Mutations in an antibody Fv modelled against a bacterial acylphosphatase

The target was a bacterial acylphosphatase, a small enzyme that hydrolyses acyl phosphates. The site spanned one face of a helix, a neighbouring strand and nearby loops. All structures were predicted, and every effect on binding described here came from calculation rather than measurement.

Target sequence: MRRSGKGCCFIVKNSTTDALRVIVSGRVQGVAFRYATQEQAARLGLGGWVRNLPDGRVEAFFTGPKQALEEILAWCWSGPRLASVTKVEHEWRTAESAPGGFRITG

Starting Fv: VH: QVQLVESGPALVKPTQTLTLTCSFSGFSLSTSVVFISWIRQPPGKALEWLALINSIDVKLYSSSLKTRLTISKDTSKSQVVLTMTNMDPVDTATYYCARFRTLSSESILEIDLWGRGTLVTVSS VL: QPVLTQPPSASGTPGQRVTISCSGSSSNIGESYVSWYQQVPGTAPKLLIYGDNNRPSGVPDRFSGSKSATSASLAISGLQSEDEADYYCAARDSIPGPFEVFGGGTKLTVL

The two are predicted to dock like this:
């Protein structure tokens, strides 16, 4: 249990979690990739977001336990049934814990 | 020591189903960034990718062969199994078990480990 | 017909530099990483180059890879007799098909 401030009994508000940024290349737009990503993130209890990039790639940011992040990273190599993935670029990060959910942002 | 060992029949008759087992040791399939894959090579010809699987049953199959292939795993035995139905003499090849892996700091998935391969001849 | 095209053979004398080409398309080499595998006759393939131009530990620095647009090249400088082998390029392909596509292979002879 971490405390912020000296001699004060309150919980540090800025907790952190593991995070993973992913960029997926290939035939990945127009194949329900973002919706499939949202479904997988919900199943794994991950927060974050996913969006289409103007160049035809899909970008996602996931927050949660490292084991669940590794699972969604591996899933990104498959994607939904109609996808054909050629690259999954990833970057491990930390993020501040934030309220709720996984959403499609673009 | 890290290794992959293929086992299965050396000879299969046309129309029969081939079952190949890849036994792996020295690493765990418990991480989802490791895939076990099957790749074949007809005598004197190029390599052809067949299928892959990981610890959470992410599976991919060659589209031209997907109706004939099934990949599965038995984590308690450290094994991955490939079945291929309706074998034909053109399927005569050395069948390799291979490991695709990324390091957590790298974004590149590559085959970093190959088994010795097992020759399967399909003949009457 | 392999999706990735390599010359079927190449040759050189010890000490020379040899290059092996790999020609693909925008759906494979153009949007994925290229890897190269060395296969000594009678043995399994071994990873030689990954991520277009990286060498795994244990691969001599006389092996190098490069990529331009939809083509890739493997260069071997200071050619040695043990370099006599088959060489395969590989990449992903976004057109539905195999997850990993391999070139047809190049047989390198050291004269």
């Amino acid at each position: 249990m971490r405390r912020s401030g000296k001699g004060c009994c309150f919980i540090v508000k800025n907790s952190t979690t593991d995070a993973l940024r992913v960029i997926v290349s290939g035939r990945v737009q127009g194949v329900a990739f973002r919706y499939a990503t949202q479904e997988q993130a919900a199943r794994l209890g991950l927060g974050g977001w996913v969006r289409n990039l103007p160049d035809g790639r899909v970008e996602a940011f996931f927050t949660g336990p490292k084991q669940a992040l590794e699972e969604i990273l591996a899933w990104c190599w498959s994607g939904p049934r109609l996808a054909s993935v050629t690259k999954v670029e990833h970057e491990w990060r930390t993020a501040e814990s934030a309220p709720g959910g996984f959403r499609i942002t673009g | 020591q890290v290794q992959l060992v293929e086992s299965g029949p050396a000879l299969v008759k046309p129309t029969q189903t081939l079952t190949l087992t890849c036994s792996f040791s020295g690493f765990s399939l418990s991480t989802s960034v490791v895939f076990i894959s099957w790749i074949r090579q007809p005598p004197g010809k190029a390599l052809e990718w067949l299928a892959l699987i990981n610890s959470i049953d992410v599976k991919l199959y060659s589209s031209s062969l997907k109706t004939r292939l099934t990949i599965s795993k038995d984590t308690s035995k450290s094994q991955v199994v490939l079945t291929m139905t309706n074998m034909d003499p053109v399927d005569t090849a050395t069948y390799y078990c291979a490991r695709f892996r990324t390091l957590s700091s790298e974004s590149i998935l590559e085959i970093d480990l190959w088994g010795r391969g097992t020759l399967v001849t399909v003949s009457s | 017909q392999p999706v990735l095209t390599q010359p079927p053979s190449a040759s050189g004398t010890p000490g020379q530099r040899v290059t092996i080409s790999c020609s693909g398309s925008s759906s494979n080499i153009g949007e994925s990483y290229v890897s190269w595998y060395q296969q000594v006759p009678g043995t399994a393939p071994k990873l030689l180059i990954y991520g277009d131009n990286n060498r795994p530990s244990g691969v001599p620095d006389r092996f190098s890879g490069s990529k331009s647009a939809t083509s890739a090249s493997l260069a071997i400088s200071g050619l040695q007799s043990e370099d006599e082998a088959d060489y395969y390029c590989a990449a992903r392909d976004s057109i539905p098909g195999p997850f990993e596509v391999f070139g047809g292979g190049t047989k390198l002879t050291v004269l």

Numbering is sequential along each chain. Antibody residues are labelled VH or VL, and all others belong to the target. Each variant was built on and compared with the current lead, initially the starting Fv.

The first variant carried VL S94D in CDR-L3, where the serine rested against Gly26 and made a backbone hydrogen bond to Ser84. Computed binding went down sharply, and no reliable complex was predicted. A carboxylate may have been too costly to strip of water so close to the target backbone.

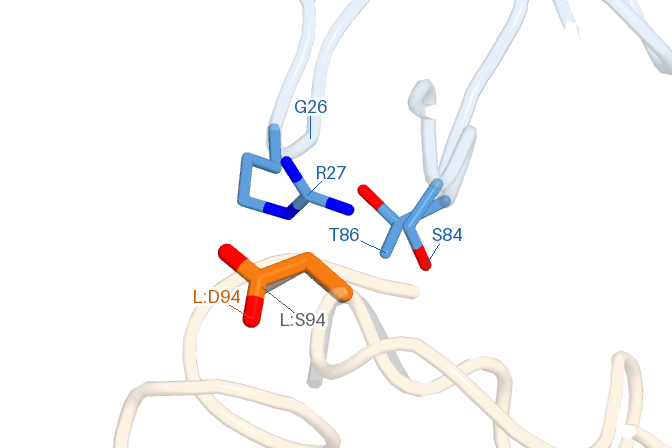
VL S94D beside target Gly26, Arg27, Ser84 and Thr86, with the old side chain gray, the new one orange and target residues blue. Only one of the repeated predictions is pictured each time, with dashes for its possible hydrogen bonds; the text goes by what most predictions agree on, which may be fewer bonds.

VH F35Y, VH S104M and VL I95E were tested together. VH Phe35 lay against Ala74 on the helix, while the other two positions had no consistent contact. The combination sent computed binding far down and left the docking uncertain. The added tyrosine hydroxyl might have crowded the helix, although either accompanying mutation could have been responsible.

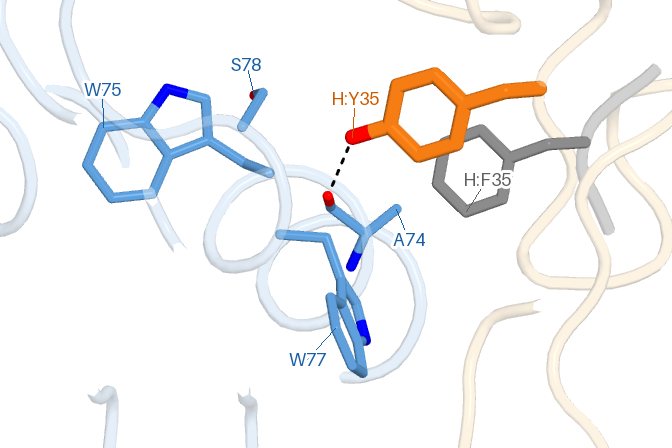
VH F35Y near target Ala74, Trp75, Trp77 and Ser78.

Another variant combined VH I56L, VH S107R and VL Y33F. VH Ile56 contacted Glu71, VL Tyr33 contacted Lys87, and VH Ser107 touched Glu89 while hydrogen bonding to His90, including its backbone. Computed binding went down steeply, with no dependable binding mode. Arginine may have been too long for the space beside the strand, but its effect was not isolated.

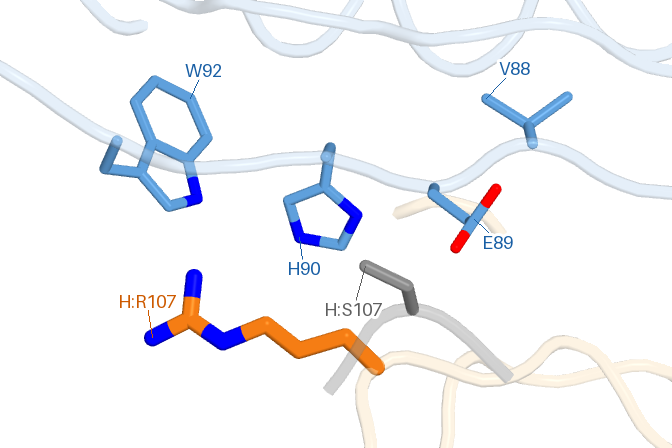
VH S107R near target Val88, Glu89 and His90.

VL R92S shortened a CDR-L3 side chain that lay against Thr86. On its own, it brought computed binding down by a large margin, and the Fv could no longer be placed with confidence. Serine probably lacked the reach to fill the space that arginine had occupied.

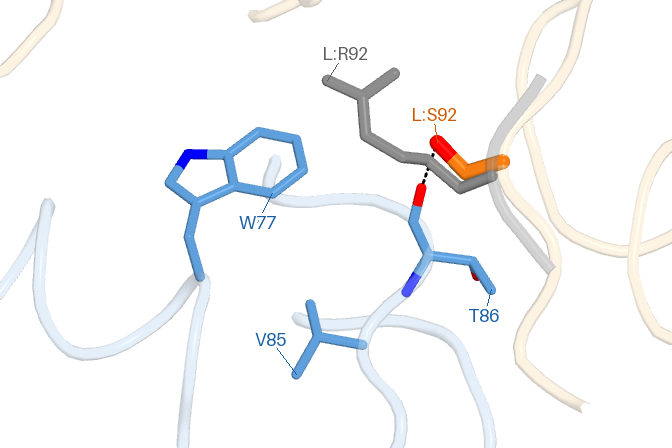
VL R92S near target Trp77, Val85 and Thr86.

VH L109V was then joined with VL E31H and VL R92Y. VH Leu109 sat against Trp77, and both VL residues touched Thr86, with VL Glu31 also hydrogen bonding to it through the backbone. Computed binding again went far down, without a credible complex. Loss of the arginine could have sufficed, though the shorter valine may also have covered Trp77 poorly.

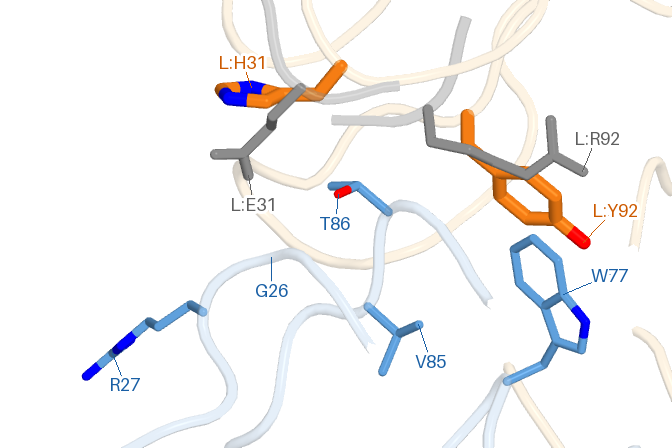
VL E31H and VL R92Y near target Arg27, Trp77 and Thr86.

The next variant contained VH S32V, V58L and S104N. VH Ser32 hydrogen bonded to the Glu70 backbone, VH Val58 only grazed Ala74, Trp75 and Ser78, and VH Ser104 had no regular partner. Computed binding went up, and this became the current lead. VH Val32 traded the hydrogen bond for packing against Glu70, Glu71 and Ala74, VH Leu58 settled onto the residues that valine had grazed, and VH Asn104 still lacked a partner. Fuller nonpolar coverage of the helix was a plausible cause, though individual contributions were unresolved.

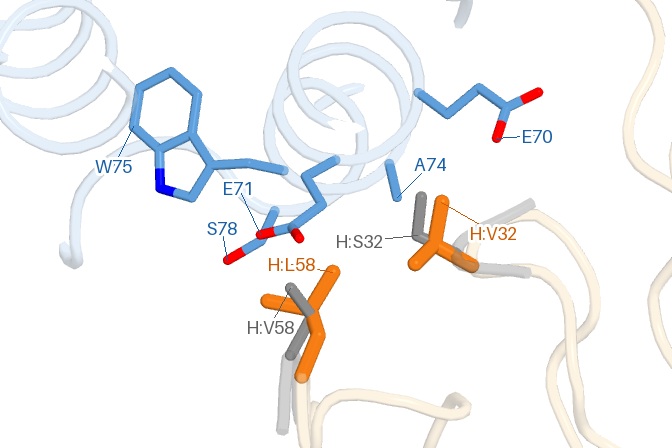
VH S32V and V58L beside target Glu70, Glu71, Ala74, Trp75 and Ser78.

VH S107I replaced the CDR-H3 serine that hydrogen bonded to His90. A large downward shift in computed binding followed, and the predicted arrangement became unreliable. Isoleucine has no side-chain donor or acceptor, suggesting that this part of the strand needed a polar partner.

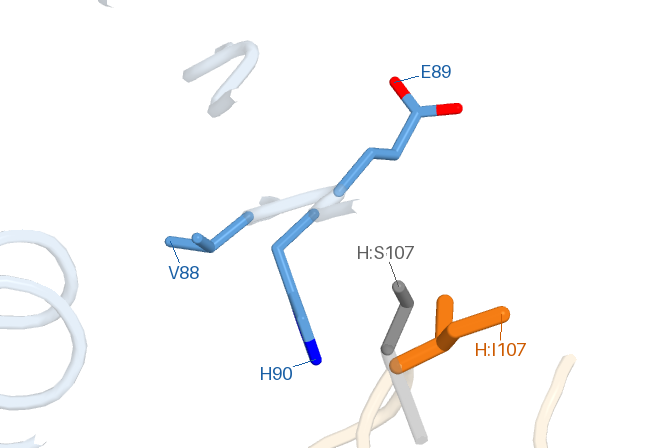
VH S107I near target Val88, Glu89 and His90.

VH S107Q was paired with VH L58I, altering both the His90 partner and the leucine on Ala74, Trp75 and Ser78. Computed binding went up, and both mutations entered the current lead. VH Gln107 kept the hydrogen bond to the His90 backbone, while VH Ile58 retained Ala74 and Trp75 but gave up Ser78. Glutamine fitted the apparent preference for a neutral polar group, but the contacts did not explain the gain.

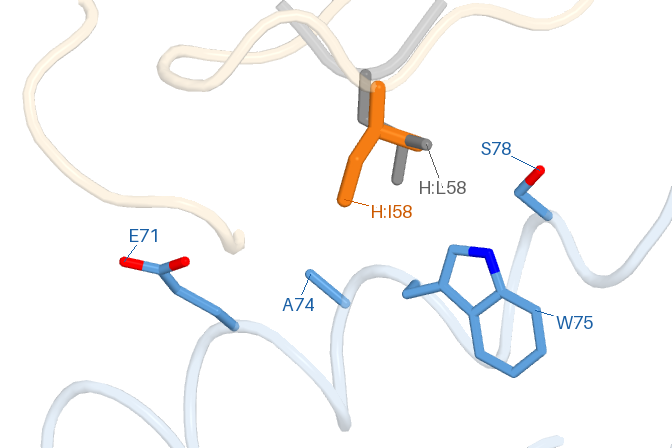
VH L58I beside target Glu71, Ala74, Trp75 and Ser78.

VH S105K, VL S27N and VL S94P came next. VH Ser105 had no lasting contact, VL Ser27 brushed Thr86, and VL Ser94 now lay against Gly26 and Arg27. Computed binding went down markedly. VL Pro94 added contact with Thr86, VH Lys105 just reached His90, and VL Asn27 remained marginal. Elsewhere, VL Glu31 lost its packing against Thr86, as did VL Pro96 against Arg27. Proline's constrained backbone may have reshaped CDR-L3, although the other mutations could not be excluded.

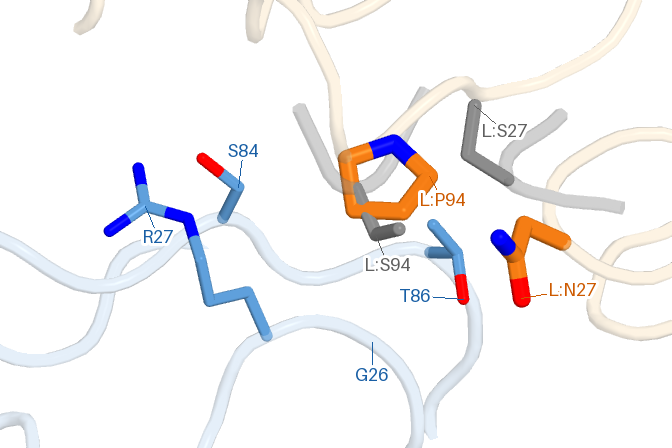
VL S94P and S27N near target Gly26, Arg27, Ser84 and Thr86.

VL S94I changed the same serine, still against Gly26 and Arg27, by itself. This time computed binding went up, making the variant the current lead. Isoleucine kept both partners, VH Val33 gained contact with Ala74, and VL Glu31 stopped packing against Thr86. A larger nonpolar side chain probably covered the glycine and the aliphatic part of Arg27 better, without aspartate's charge or proline's constraint.

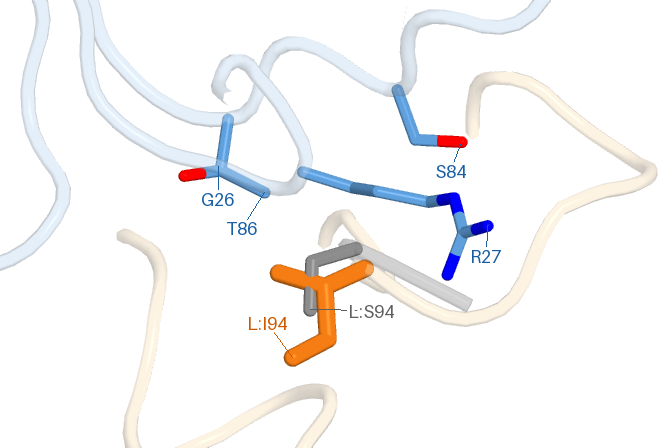
VL S94I beside target Gly26, Arg27, Ser84 and Thr86.

VL Y33D exchanged the CDR-L1 ring lying against Lys87 for an acid. Computed binding went down. The aspartate formed a salt bridge with Lys87 and VH Gln107 gained packing against His90, but VL Ser32 lost contact with Thr86. The ion pair apparently did not make up for the aromatic surface along the lysine.

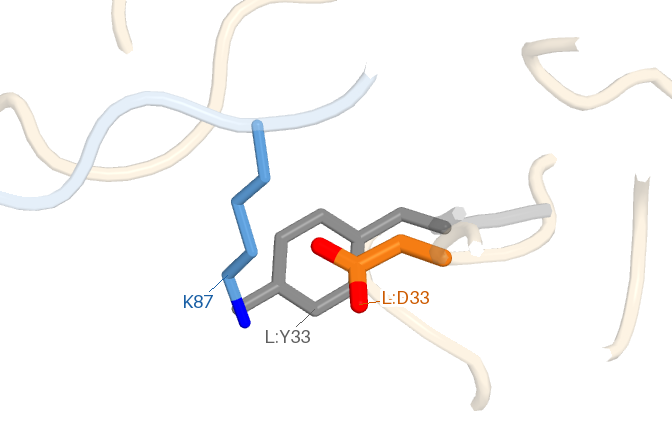
VL Y33D beside target Lys87.

In CDR-L3, VL R92L and P96W replaced residues touching Thr86 and Arg27, respectively. Computed binding went down heavily, and no trustworthy complex emerged. As with serine and tyrosine, leucine may have failed to reproduce the arginine's reach or charge, while tryptophan could also have disturbed the loop.

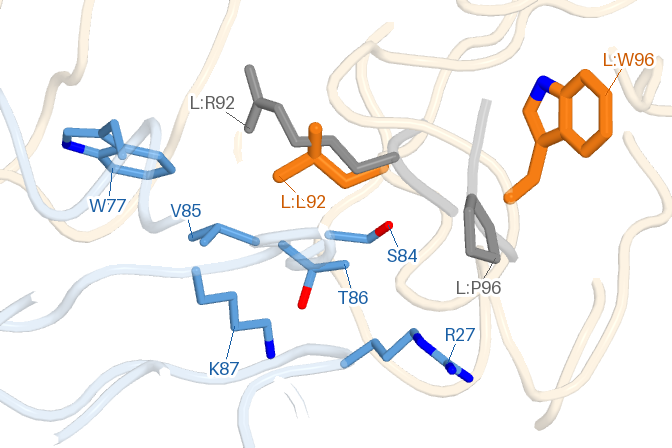
VL R92L and P96W, overlaid on the earlier design's pose, near target Arg27, Trp77 and Thr86.

A further variant carried VH S105D, VH L109N and VL S32W. VH Ser105 skimmed His90, VH Leu109 contacted Trp77, and VL Ser32 contacted Thr86. Together they drove computed binding far down and left the Fv's position unresolved. Weaker nonpolar coverage of Trp77 and crowding at Thr86 were both possible, but could not be separated.

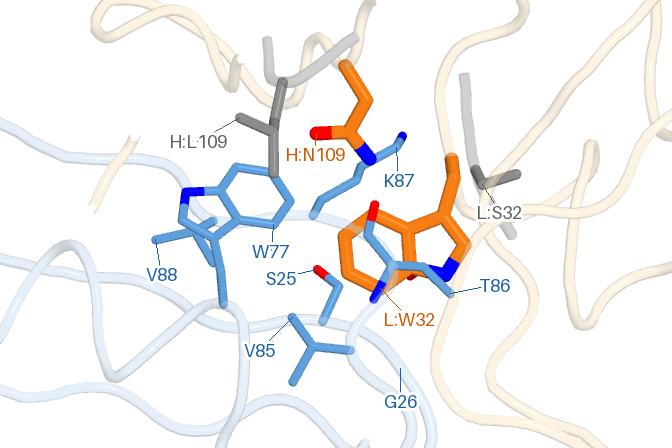
VL S32W and VH L109N, overlaid on the earlier design's pose, near target Trp77, Thr86 and Lys87.

VH F35D removed a ring that by then made only light contact with Ala74 and Trp77. Computed binding went down sharply, with no well-defined docking. Such light contact hardly accounted for the loss. The phenylalanine may have supported the surrounding loops, or a charge may have been unsuitable beside this nonpolar patch.

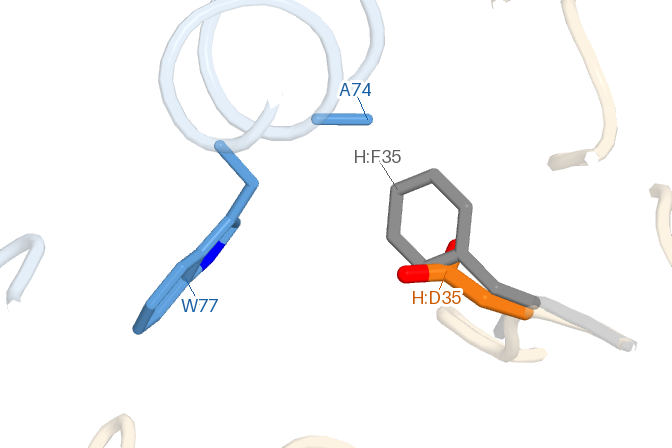
VH F35D, overlaid on the earlier design's pose, near target Ala74 and Trp77.

VH N54V and E106L altered residues that only brushed Ala74 and His90, respectively. With this pair, computed binding went down. VH Val54 and VH Phe35 gained packing against Ala74, as did VH Gln107 against His90, while VH Leu106 had no stable contact. However, VH Val33 and VH Ile58 lost Ala74, and VH Ile56 lost Glu71. The valine may have displaced existing helix contacts, though it was not tested alone.

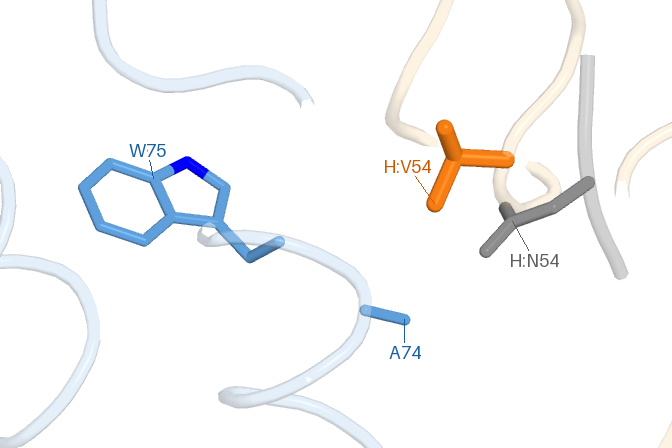
VH N54V beside target Ala74 and Trp75.

The best design overall was the lead obtained with VL S94I, which also carried VH S32V, V58I, S104N and S107Q. Its computed binding was far above that of the starting Fv, and its interface was confidently predicted.

Final Fv: VH: QVQLVESGPALVKPTQTLTLTCSFSGFSLSTVVVFISWIRQPPGKALEWLALINSIDIKLYSSSLKTRLTISKDTSKSQVVLTMTNMDPVDTATYYCARFRTLNSEQILEIDLWGRGTLVTVSS VL: QPVLTQPPSASGTPGQRVTISCSGSSSNIGESYVSWYQQVPGTAPKLLIYGDNNRPSGVPDRFSGSKSATSASLAISGLQSEDEADYYCAARDIIPGPFEVFGGGTKLTVL

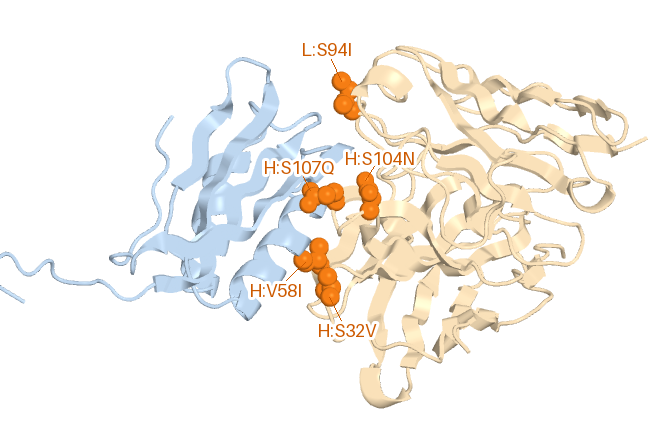
The final complex, with the target pale blue, the Fv pale orange and side chains that differ from the start as orange spheres.

On the helix, the predictions favored nonpolar coverage: VH Val33 and VH Ile58 on Ala74, VH Ile58 also on Trp75, VH Ile56 on Glu71, VH Leu60 on Ser78 and VH Leu109 on Trp77. Along the strand, they favored a neutral hydrogen-bonding side chain at VH 107 for His90, an aromatic ring at VL 33 for Lys87, and retention of VL Arg92 at Thr86, alongside VL Glu31 and VL Ser32. At the Gly26 and Arg27 loop, they favored a branched nonpolar residue at VL 94, with VL Pro96 retained nearby.

The clearest changes to avoid, each predicted to weaken binding alone, were aspartate at VH 35, VL 33 or VL 94, isoleucine at VH 107, and serine at VL 92. Evidence against replacing VH Leu109 or adding further bulk near Ala74 came only from combined mutations and was less certain.